Interviewer: The target is the toxin RelE, with this sequence: MDYKIKFLKNVTEKDLPSLPIKIESRVNKAIQERLTVDPVNLGEPLYHSFKGFRRLRVGDYRIMYCADTTKHEVTIVTIGHRDTIYEKALKVLKNHVFQ

The starting nanobody is: EVQLVESGGGLVQPGGSLRLSCAASGRTFWLLTLAWYRQAPGKGRELVAGINGFSNTKYADSVKGRFTISRDNAKNTLYLQMNSLRPEDTAVYYCAANFELTSSLDNFEPSDFDYWGQGTLVTVSS

Computed backbone of the complex, before any changes:
């Protein structure tokens, strides 16, 4: 396992606690088994406003993240339902940039 | 936010044993890199033992073979079993946590941890 997984605070404080327990279990497994191993090839790249980010699908939910292949780090930016994830991500990225 | 509460400290004779516990709040325990630190009066905080989310463990040389760190993700609890206690083990023991999921053991500096308990005192004395 090559990648360290870091989390923005909104993920640990809001996104993960709000998941249904069965979805949380599948998300946990996906992070532990896929994003620690091969975040570049196992997730899908995003484009336009989200260039440089990737997503991993878990049922109707998405894990949005970025991977730093030099530091071997993954940062989980947000987790949410496919219908709302990109609106959530824009809000998170605006707040993060202005820090 | 994670709240950490230590328990199990007390007075024990040299050669004795204690088991420390650290209860963590919330459903996010499995994501945590966890550690026990200790601080004797007038000294800096030092790593005693660490355990990452994959249950890989690291120990200070001074405690190897005597102390065992473990975690119970079902109970959201970190443990430190301390055997063969010595007077130099006297300190306030702190539970520390950070949201970092890794199999690496390179991340056990105090600055790597965002969350700290209030500590539990262990006194080893005749």
């Amino acid at each position: 396992m090559d990648y360290k997984i870091k989390f923005l605070k909104n993920v640990t404080e809001k996104d993960l606690p709000s998941l249904p327990i069965k979805i949380e279990s599948r998300v946990n497994k996906a992070i532990q088994e896929r994003l620690t191993v091969d975040p570049v090839n196992l997730g899908e790249p995003l484009y336009h406003s989200f260039k440089g980010f990737r997503r991993l699908r878990v049922g109707d939910y998405r894990i949005m993240y970025c991977a730093d292949t030099t530091k071997h780090e993954v940062t989980i930016v947000t987790i949410g339902h496919r219908d709302t994830i990109y609106e959530k991500a824009l809000k998170v990225l605006k707040n993060h940039v202005f820090q | 936010e994670v709240q950490l509460v230590e328990s199990g400290g007390g007075l024990v004779q040299p050669g004795g044993s204690l088991r420390l516990s650290c209860a963590a709040s919330g459903r996010t325990f499995w994501l945590l890199t966890l550690a026990w630190y200790r601080q004797a009066p007038g000294k800096g905080r030092e790593l005693v033992a660490g355990i990452n989310g994959f249950s890989n463990t690291k120990y200070a040389d001074s405690v190897k073979g005597r102390f065992t760190i473990s975690r119970d993700n079902a109970k959201n609890t970190l443990y430190l079993q301390m055997n063969s206690l010595r007077p130099e083990d006297t300190a306030v023991y702190y539970c520390a946590a950070n949201f970092e999921l890794t199999s690496s053991l390179d991340n056990f500096e105090p600055s790597d941890f965002d969350y700290w308990g209030q500590g539990t005192l262990v006194t080893v004395s005749s």

Designer: All structures and binding effects here are computed predictions, not measurements.

Interviewer: The first design makes N52I in the binder's CDR2, where Asn52 has no consistent contact with the target. In your opinion, does that push predicted affinity up or down?

Designer: Down, so the starting nanobody remains the parent sequence. The variant cannot be placed reliably on RelE, and the contacts don't explain why.

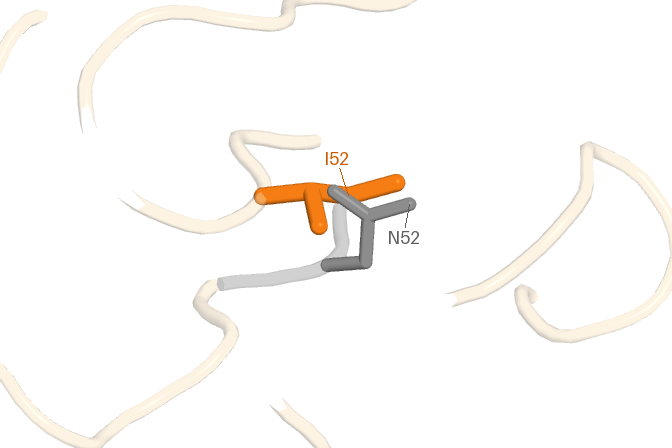
N52I, with no target residue near enough to draw; close-ups show the old side chain in gray, the new one in orange and target residues in blue. Only one of the repeated predictions is pictured each time, with dashes for its possible hydrogen bonds; the text follows the consensus of the predictions, so the two can differ.

Interviewer: In CDR1, the binder's Arg27 hydrogen-bonds to the backbone of RelE's Pro17 and Leu19, rests against that proline and forms a salt bridge with Glu24. Would you expect R27F to destabilise the complex?

Designer: Yes, it is predicted to be less stable. No dependable binding geometry emerges, but phenylalanine can supply neither the charge nor the side-chain hydrogen bonds, which probably matters.

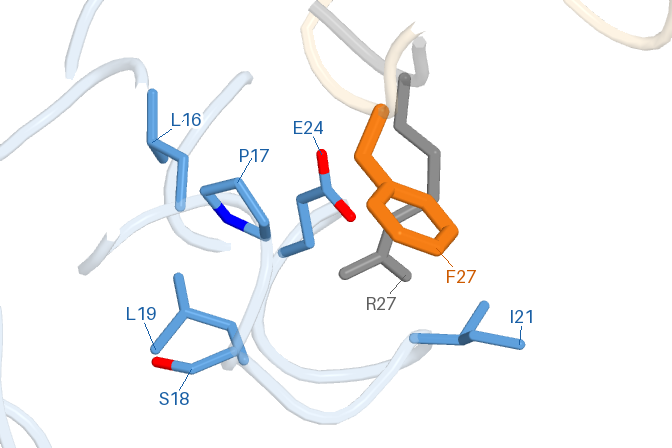
R27F, with target residues including Pro17, Leu19 and Glu24.

Interviewer: Is predicted binding lost if R27Y replaces the same arginine?

Designer: Yes, it declines, and the binder's placement is again uncertain. Tyrosine's hydroxyl is presumably a poor substitute for a charged group that donates hydrogen bonds in several directions.

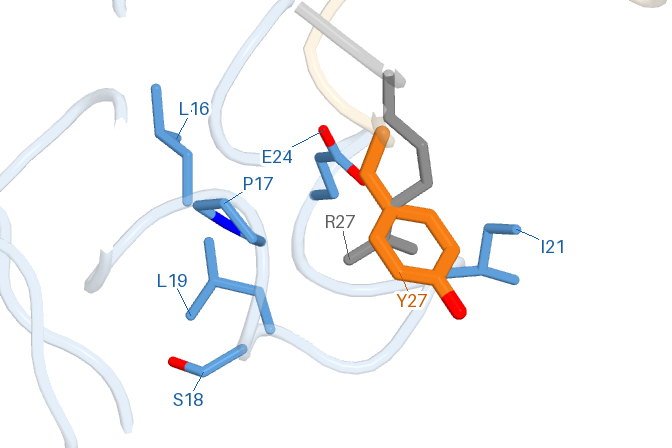
R27Y beside the target's Pro17, Leu19 and Glu24.

Interviewer: Next door, the binder's Thr28 only grazes RelE's Thr12. Which direction does modelled binding move with T28S?

Designer: Upward, and T28S enters the parent sequence. Ser28 hydrogen-bonds to the target's Glu24 through both backbone and side chain, and the binder's Arg27 now also lies against that glutamate. Removing threonine's methyl group may let the loop settle closer to the helix.

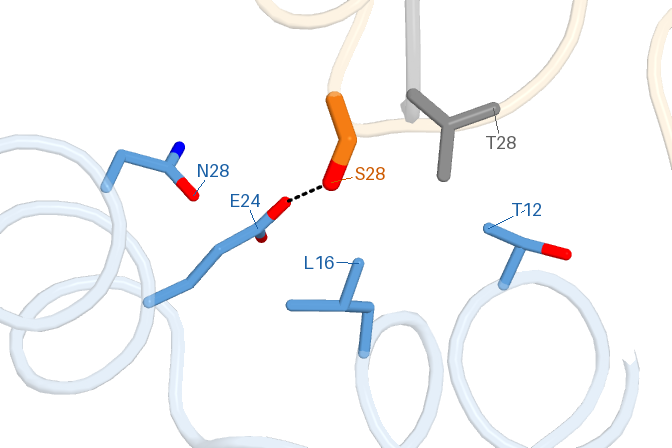
T28S, with the target's Thr12, Leu16, Glu24 and Asn28.

Interviewer: Now R27S replaces that arginine, while D106Y changes a CDR3 aspartate that just brushes RelE's Lys4. Is the pair expected to enhance or reduce affinity?

Designer: It is expected to reduce it greatly, leaving no trustworthy model of the complex. Serine is probably too short to reach the arginine's partners, but this design alone cannot separate the substitutions.

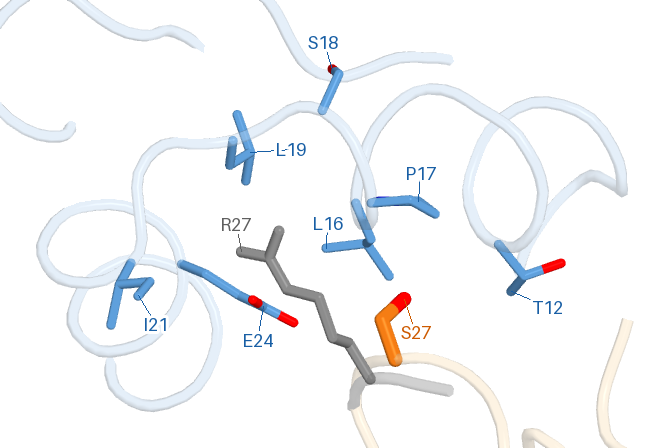
R27S, with target residues including Pro17, Leu19 and Glu24.

Interviewer: Leu31 in CDR1 sits against the target's Phe7. I'd welcome your view on whether L31Y raises or lowers predicted affinity.

Designer: It lowers it. Tyr31 keeps that contact, reaches RelE's Leu16 and hydrogen-bonds to its Asn28. However, the target's Glu24 loses its hydrogen bonds with the binder's Ser28 and its packing with Arg27, and the binder's Glu1 comes near the like-charged Glu13 of RelE. The larger ring may shift the loop at too high a price.

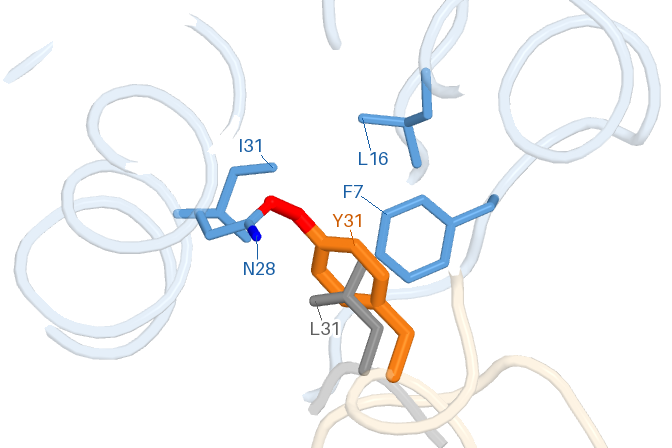
L31Y among the target's Phe7, Leu16, Asn28 and Ile31.

Interviewer: With Ser28 in place, the binder's Arg27 engages RelE's Pro17, Leu19 and Glu24. Would you expect R27Y to destabilise this version of the complex?

Designer: Yes, the prediction is a less stable complex. Tyr27 still leans on the target's Pro17, but the hydrogen bonds and salt bridge are gone. Covering the proline is apparently not enough.

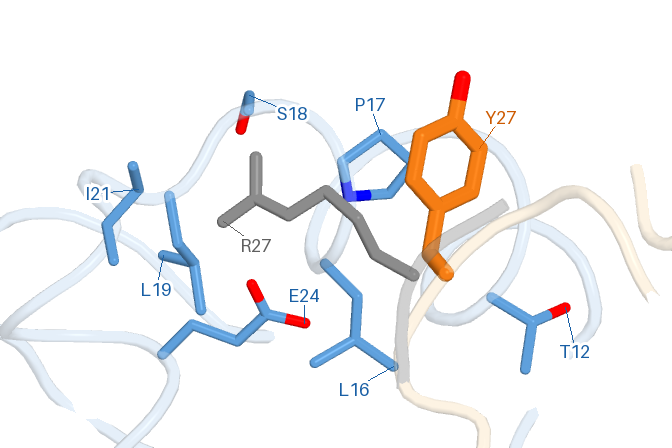
R27Y, with target residues including Thr12, Pro17, Leu19 and Glu24.

Interviewer: Is predicted binding lost with D106Y alone, at the binder aspartate that skims RelE's Lys4?

Designer: Yes, it declines sharply, with no reliable placement. This substitution could therefore account for the drop seen when it accompanies R27S. So faint a contact doesn't explain the effect; perhaps the aspartate supports the shape of CDR3.

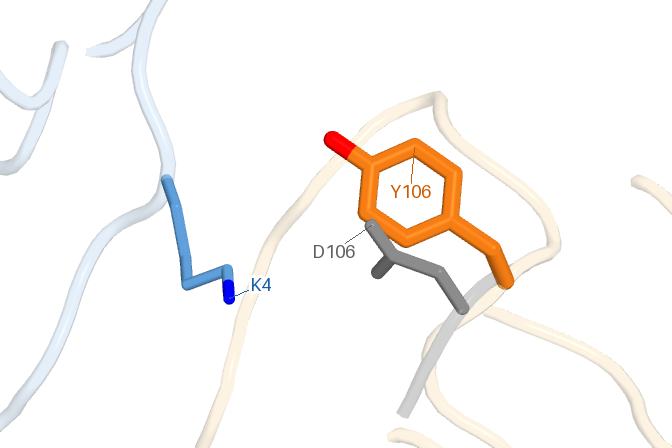
D106Y near the target's Lys4.

Interviewer: L31V shortens the binder leucine lying against RelE's Phe7. Which way does computed binding move?

Designer: Downward. Val31 still touches the phenylalanine, and the binder's Trp30 gains a hydrogen bond to the target's Glu24. But the binder's Arg27, Trp30 and Leu101 lose their packing against RelE's Glu24, Gln32 and Thr36, respectively. A short, beta-branched side chain seems to loosen the surrounding fit.

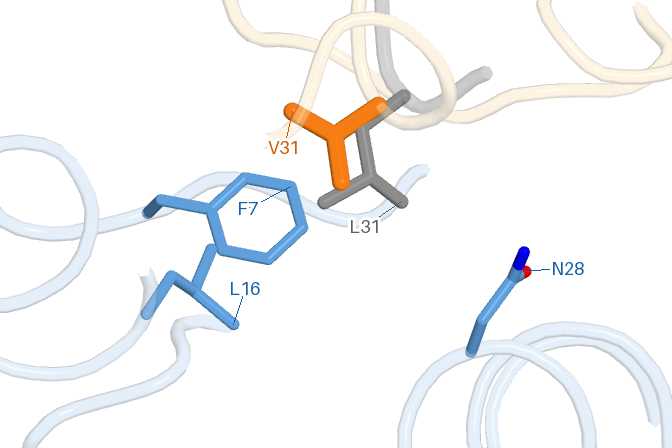
L31V, with the target's Phe7, Leu16 and Asn28.

Interviewer: Ser103 in CDR3 makes only glancing contact with the target's Asp2. Should we expect S103V to enhance or reduce affinity?

Designer: A reduction is expected. Val103 does press against the aspartate, but a nonpolar group may shield that charge from water without offering a hydrogen bond in return.

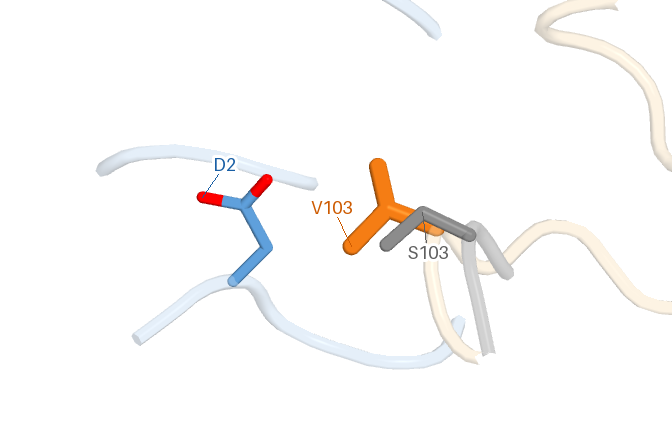
S103V beside the target's Asp2.

Interviewer: Another design combines R27Y, at the arginine paired with RelE's Glu24, with L101M in CDR3. Leu101 shares a backbone hydrogen bond with the target's Ile5 and nestles against Ile5, Gln32 and Thr36. Do you see predicted affinity going up or down?

Designer: Far down, and the binding arrangement is unresolved. The loss exceeds that of R27Y alone, suggesting that flexible methionine fits less well than leucine, at least in this combination.

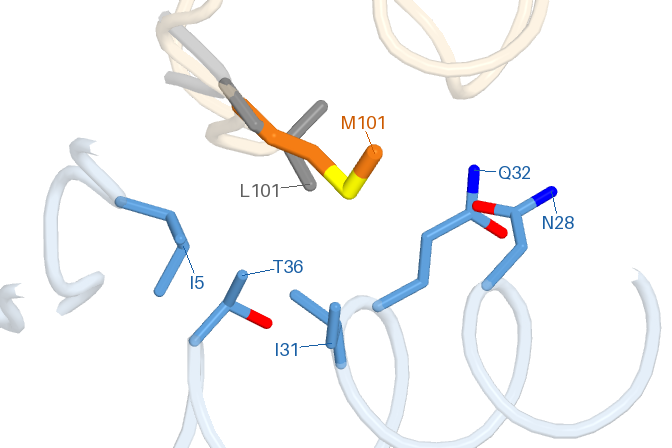
L101M, with target residues including Ile5, Gln32 and Thr36.

Interviewer: R27E reverses the charge of that same arginine, and F54T replaces a CDR2 phenylalanine resting on RelE's Thr36. Would you expect them together to destabilise the complex?

Designer: Yes, severely, according to the prediction, which settles on no convincing geometry. A glutamate facing the target's Glu24 would plausibly be repelled, although the pair doesn't reveal each substitution's share.

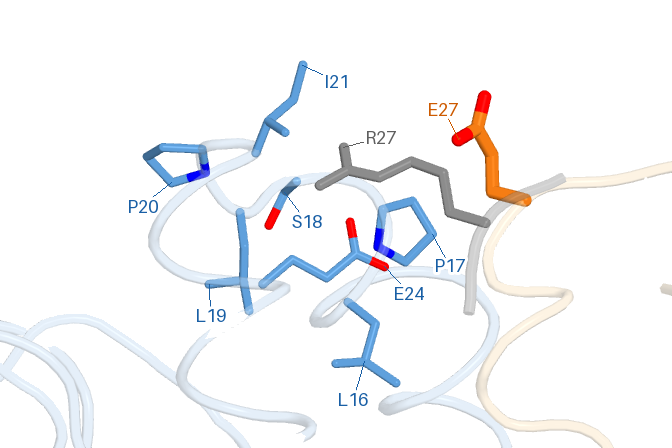
R27E, with target residues including Pro17, Leu19 and Glu24.

Interviewer: Back at the binder serine that hardly reaches RelE's Asp2, is modelled binding lost with S103I?

Designer: Yes, it falls steeply, and the new contacts cannot be read with confidence. Valine and the larger isoleucine are both nonpolar and beta-branched, so this position may need something small or polar.

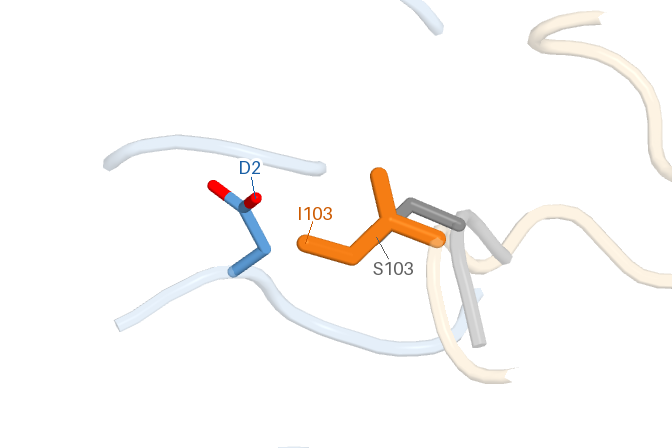
S103I near the target's Asp2.

Interviewer: R27K puts a different positive side chain where the binder meets RelE's Pro17, Leu19 and Glu24. In which direction does predicted binding go?

Designer: Downward. Lys27 retains the packing and hydrogen bond with the target's Pro17, but not the Leu19 bond or the salt bridge. The binder's Ser28 also lets go of RelE's Glu24, although Leu101 gains contact with the target's Ile31. Arginine's broad guanidinium group seems to matter beyond its charge.

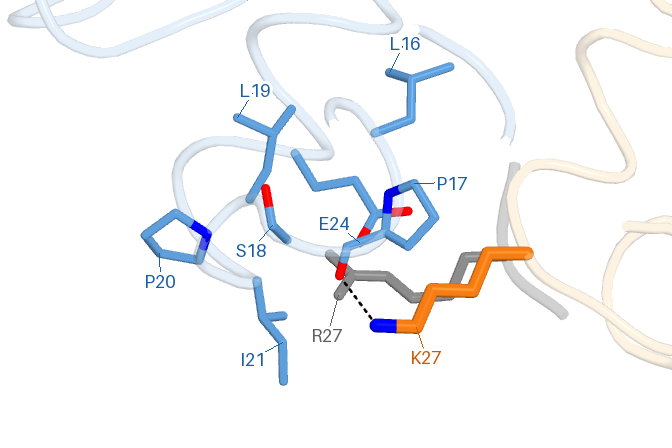
R27K beside the target's Pro17, Leu19 and Glu24.

Interviewer: Phe99 in CDR3 lies against the target's Phe7 and Thr12. Is F99H expected to be affinity-enhancing or affinity-reducing?

Designer: It is expected to be strongly reducing. There is no dependable structure to inspect, but a smaller, more polar ring probably suits this partly hydrophobic patch poorly.

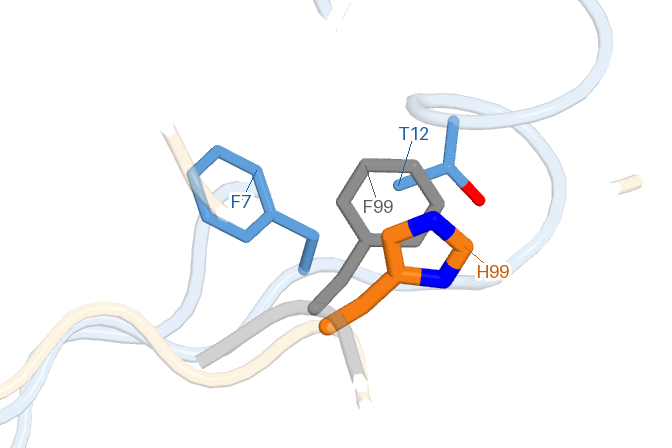
F99H, with the target's Phe7 and Thr12.

Interviewer: Also in CDR3, Glu100 lies along RelE's Lys4 and forms a salt bridge with it, while Asn107 has no lasting target contact. What's your opinion of E100V with N107G: predicted affinity up or down?

Designer: Up, and both join T28S in the parent sequence. Val100 stays against the lysine without the salt bridge, while the binder's Trp30 and Leu101 gain contact with RelE's Lys29 and Ile31, respectively. Valine may favor an extended backbone beside the target's strand, or glycine may ease a turn. Neither can be credited separately.

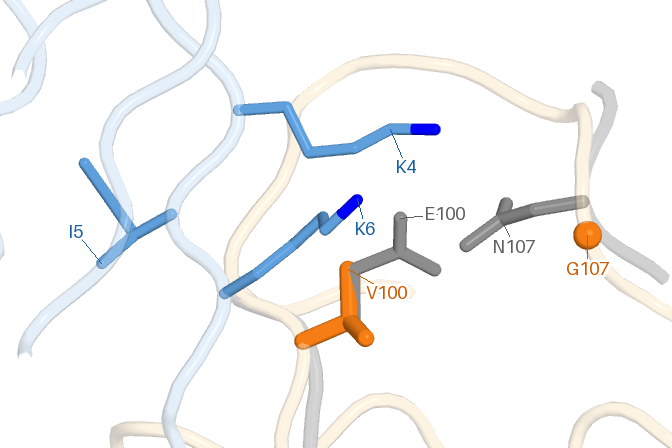
E100V and N107G, with the target's Lys4, Ile5 and Lys6.

Interviewer: Trp30 in CDR1 now rests on the target's Asn28 and Lys29. Would you expect W30D to destabilise the complex?

Designer: No, the complex is predicted to be stabilised, so W30D is carried forward too. Asp30 hydrogen-bonds to RelE's Asn28 and Gln32, and its backbone also bonds to that glutamine, which the binder's Leu31 now touches. This polar helix face seems to prefer a compact hydrogen-bond acceptor to a bulky ring.

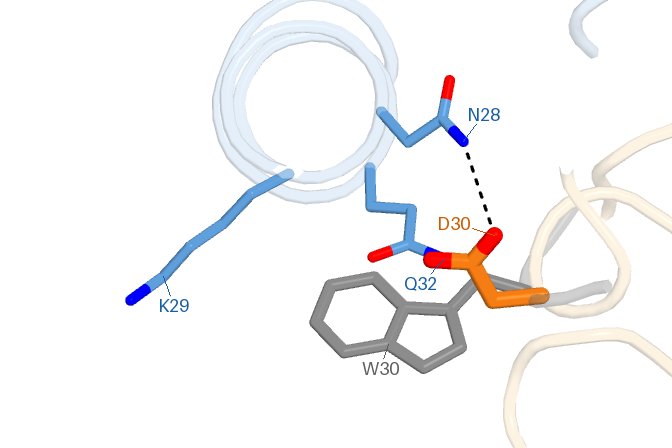
W30D beside the target's Asn28, Lys29 and Gln32.

Interviewer: In this parent sequence, Arg27 still holds RelE's Pro17, Leu19 and Glu24. Is computed binding lost with R27W?

Designer: Yes, it drops a long way. Trp27 lies against the target's Thr12 and Pro17 and hydrogen-bonds to the threonine's backbone. That apparently cannot replace arginine's polar network, and the binder's Asp30 also loses its bond to RelE's Asn28.

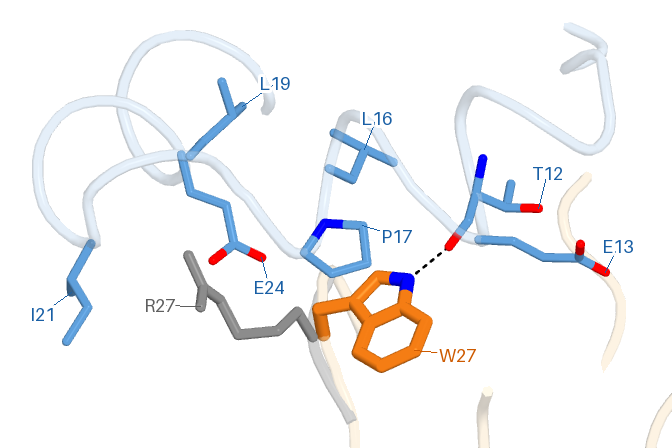
R27W, with target residues including Thr12, Pro17 and Glu24.

Interviewer: Which direction does predicted binding move with F54T alone, replacing the binder ring that touches RelE's Thr36?

Designer: It stays roughly flat, and the parent sequence is kept. Thr54 makes no persistent contact, and the binder's Leu101 comes away from the target's Ile31 and Thr36, so those contacts appear dispensable here. This points to R27E as the main liability in the earlier pair, though the parent sequence differs.

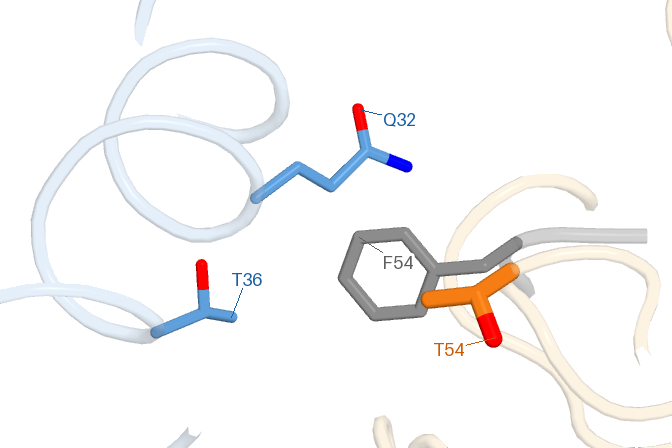
F54T, with the target's Gln32 and Thr36.

Interviewer: Which design ranks highest overall?

Designer: The one carrying T28S, W30D, E100V and N107G, which is predicted to bind far better than the starting nanobody and has a confidently modelled interface. Its sequence is: EVQLVESGGGLVQPGGSLRLSCAASGRSFDLLTLAWYRQAPGKGRELVAGINGFSNTKYADSVKGRFTISRDNAKNTLYLQMNSLRPEDTAVYYCAANFVLTSSLDGFEPSDFDYWGQGTLVTVSS

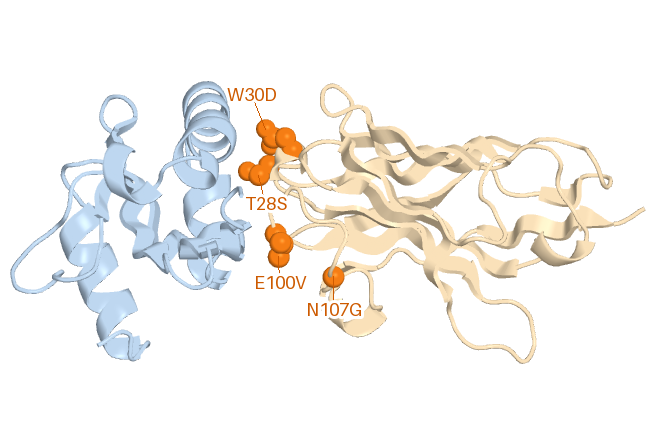
The whole final complex, with the target in pale blue, the binder in pale orange and side chains that differ from the start as orange spheres.

Interviewer: What does RelE want from a binder?

Designer: In CDR1, the predictions favor a polar network. Arginine at binder position 27 ties the backbone of RelE's Pro17 and Leu19 to its Glu24. Small hydrogen-bonding residues, serine at 28 and aspartate at 30, suit the target helix bearing Glu24, Asn28 and Gln32. Leucine at binder position 31 fits beside RelE's Phe7 better than either tyrosine or valine.

In CDR3, they favor hydrophobic packing: phenylalanine at 99 against the target's Thr12, and leucine at 101, which pairs its backbone with RelE's Ile5 and reaches across to the helix. Valine at 100, accompanied by glycine at 107, does well without a salt bridge to the target's Lys4. The binder's Thr102 also touches that lysine, and its Asp114 forms a salt bridge with RelE's Lys9, though neither is varied.

The predictions argue against replacing the binder's Arg27, even with lysine, and against histidine at 99. They also discourage isoleucine at 52, valine or isoleucine at 103 and tyrosine at 106, where the original small polar residues fare better despite having little or no contact with the target.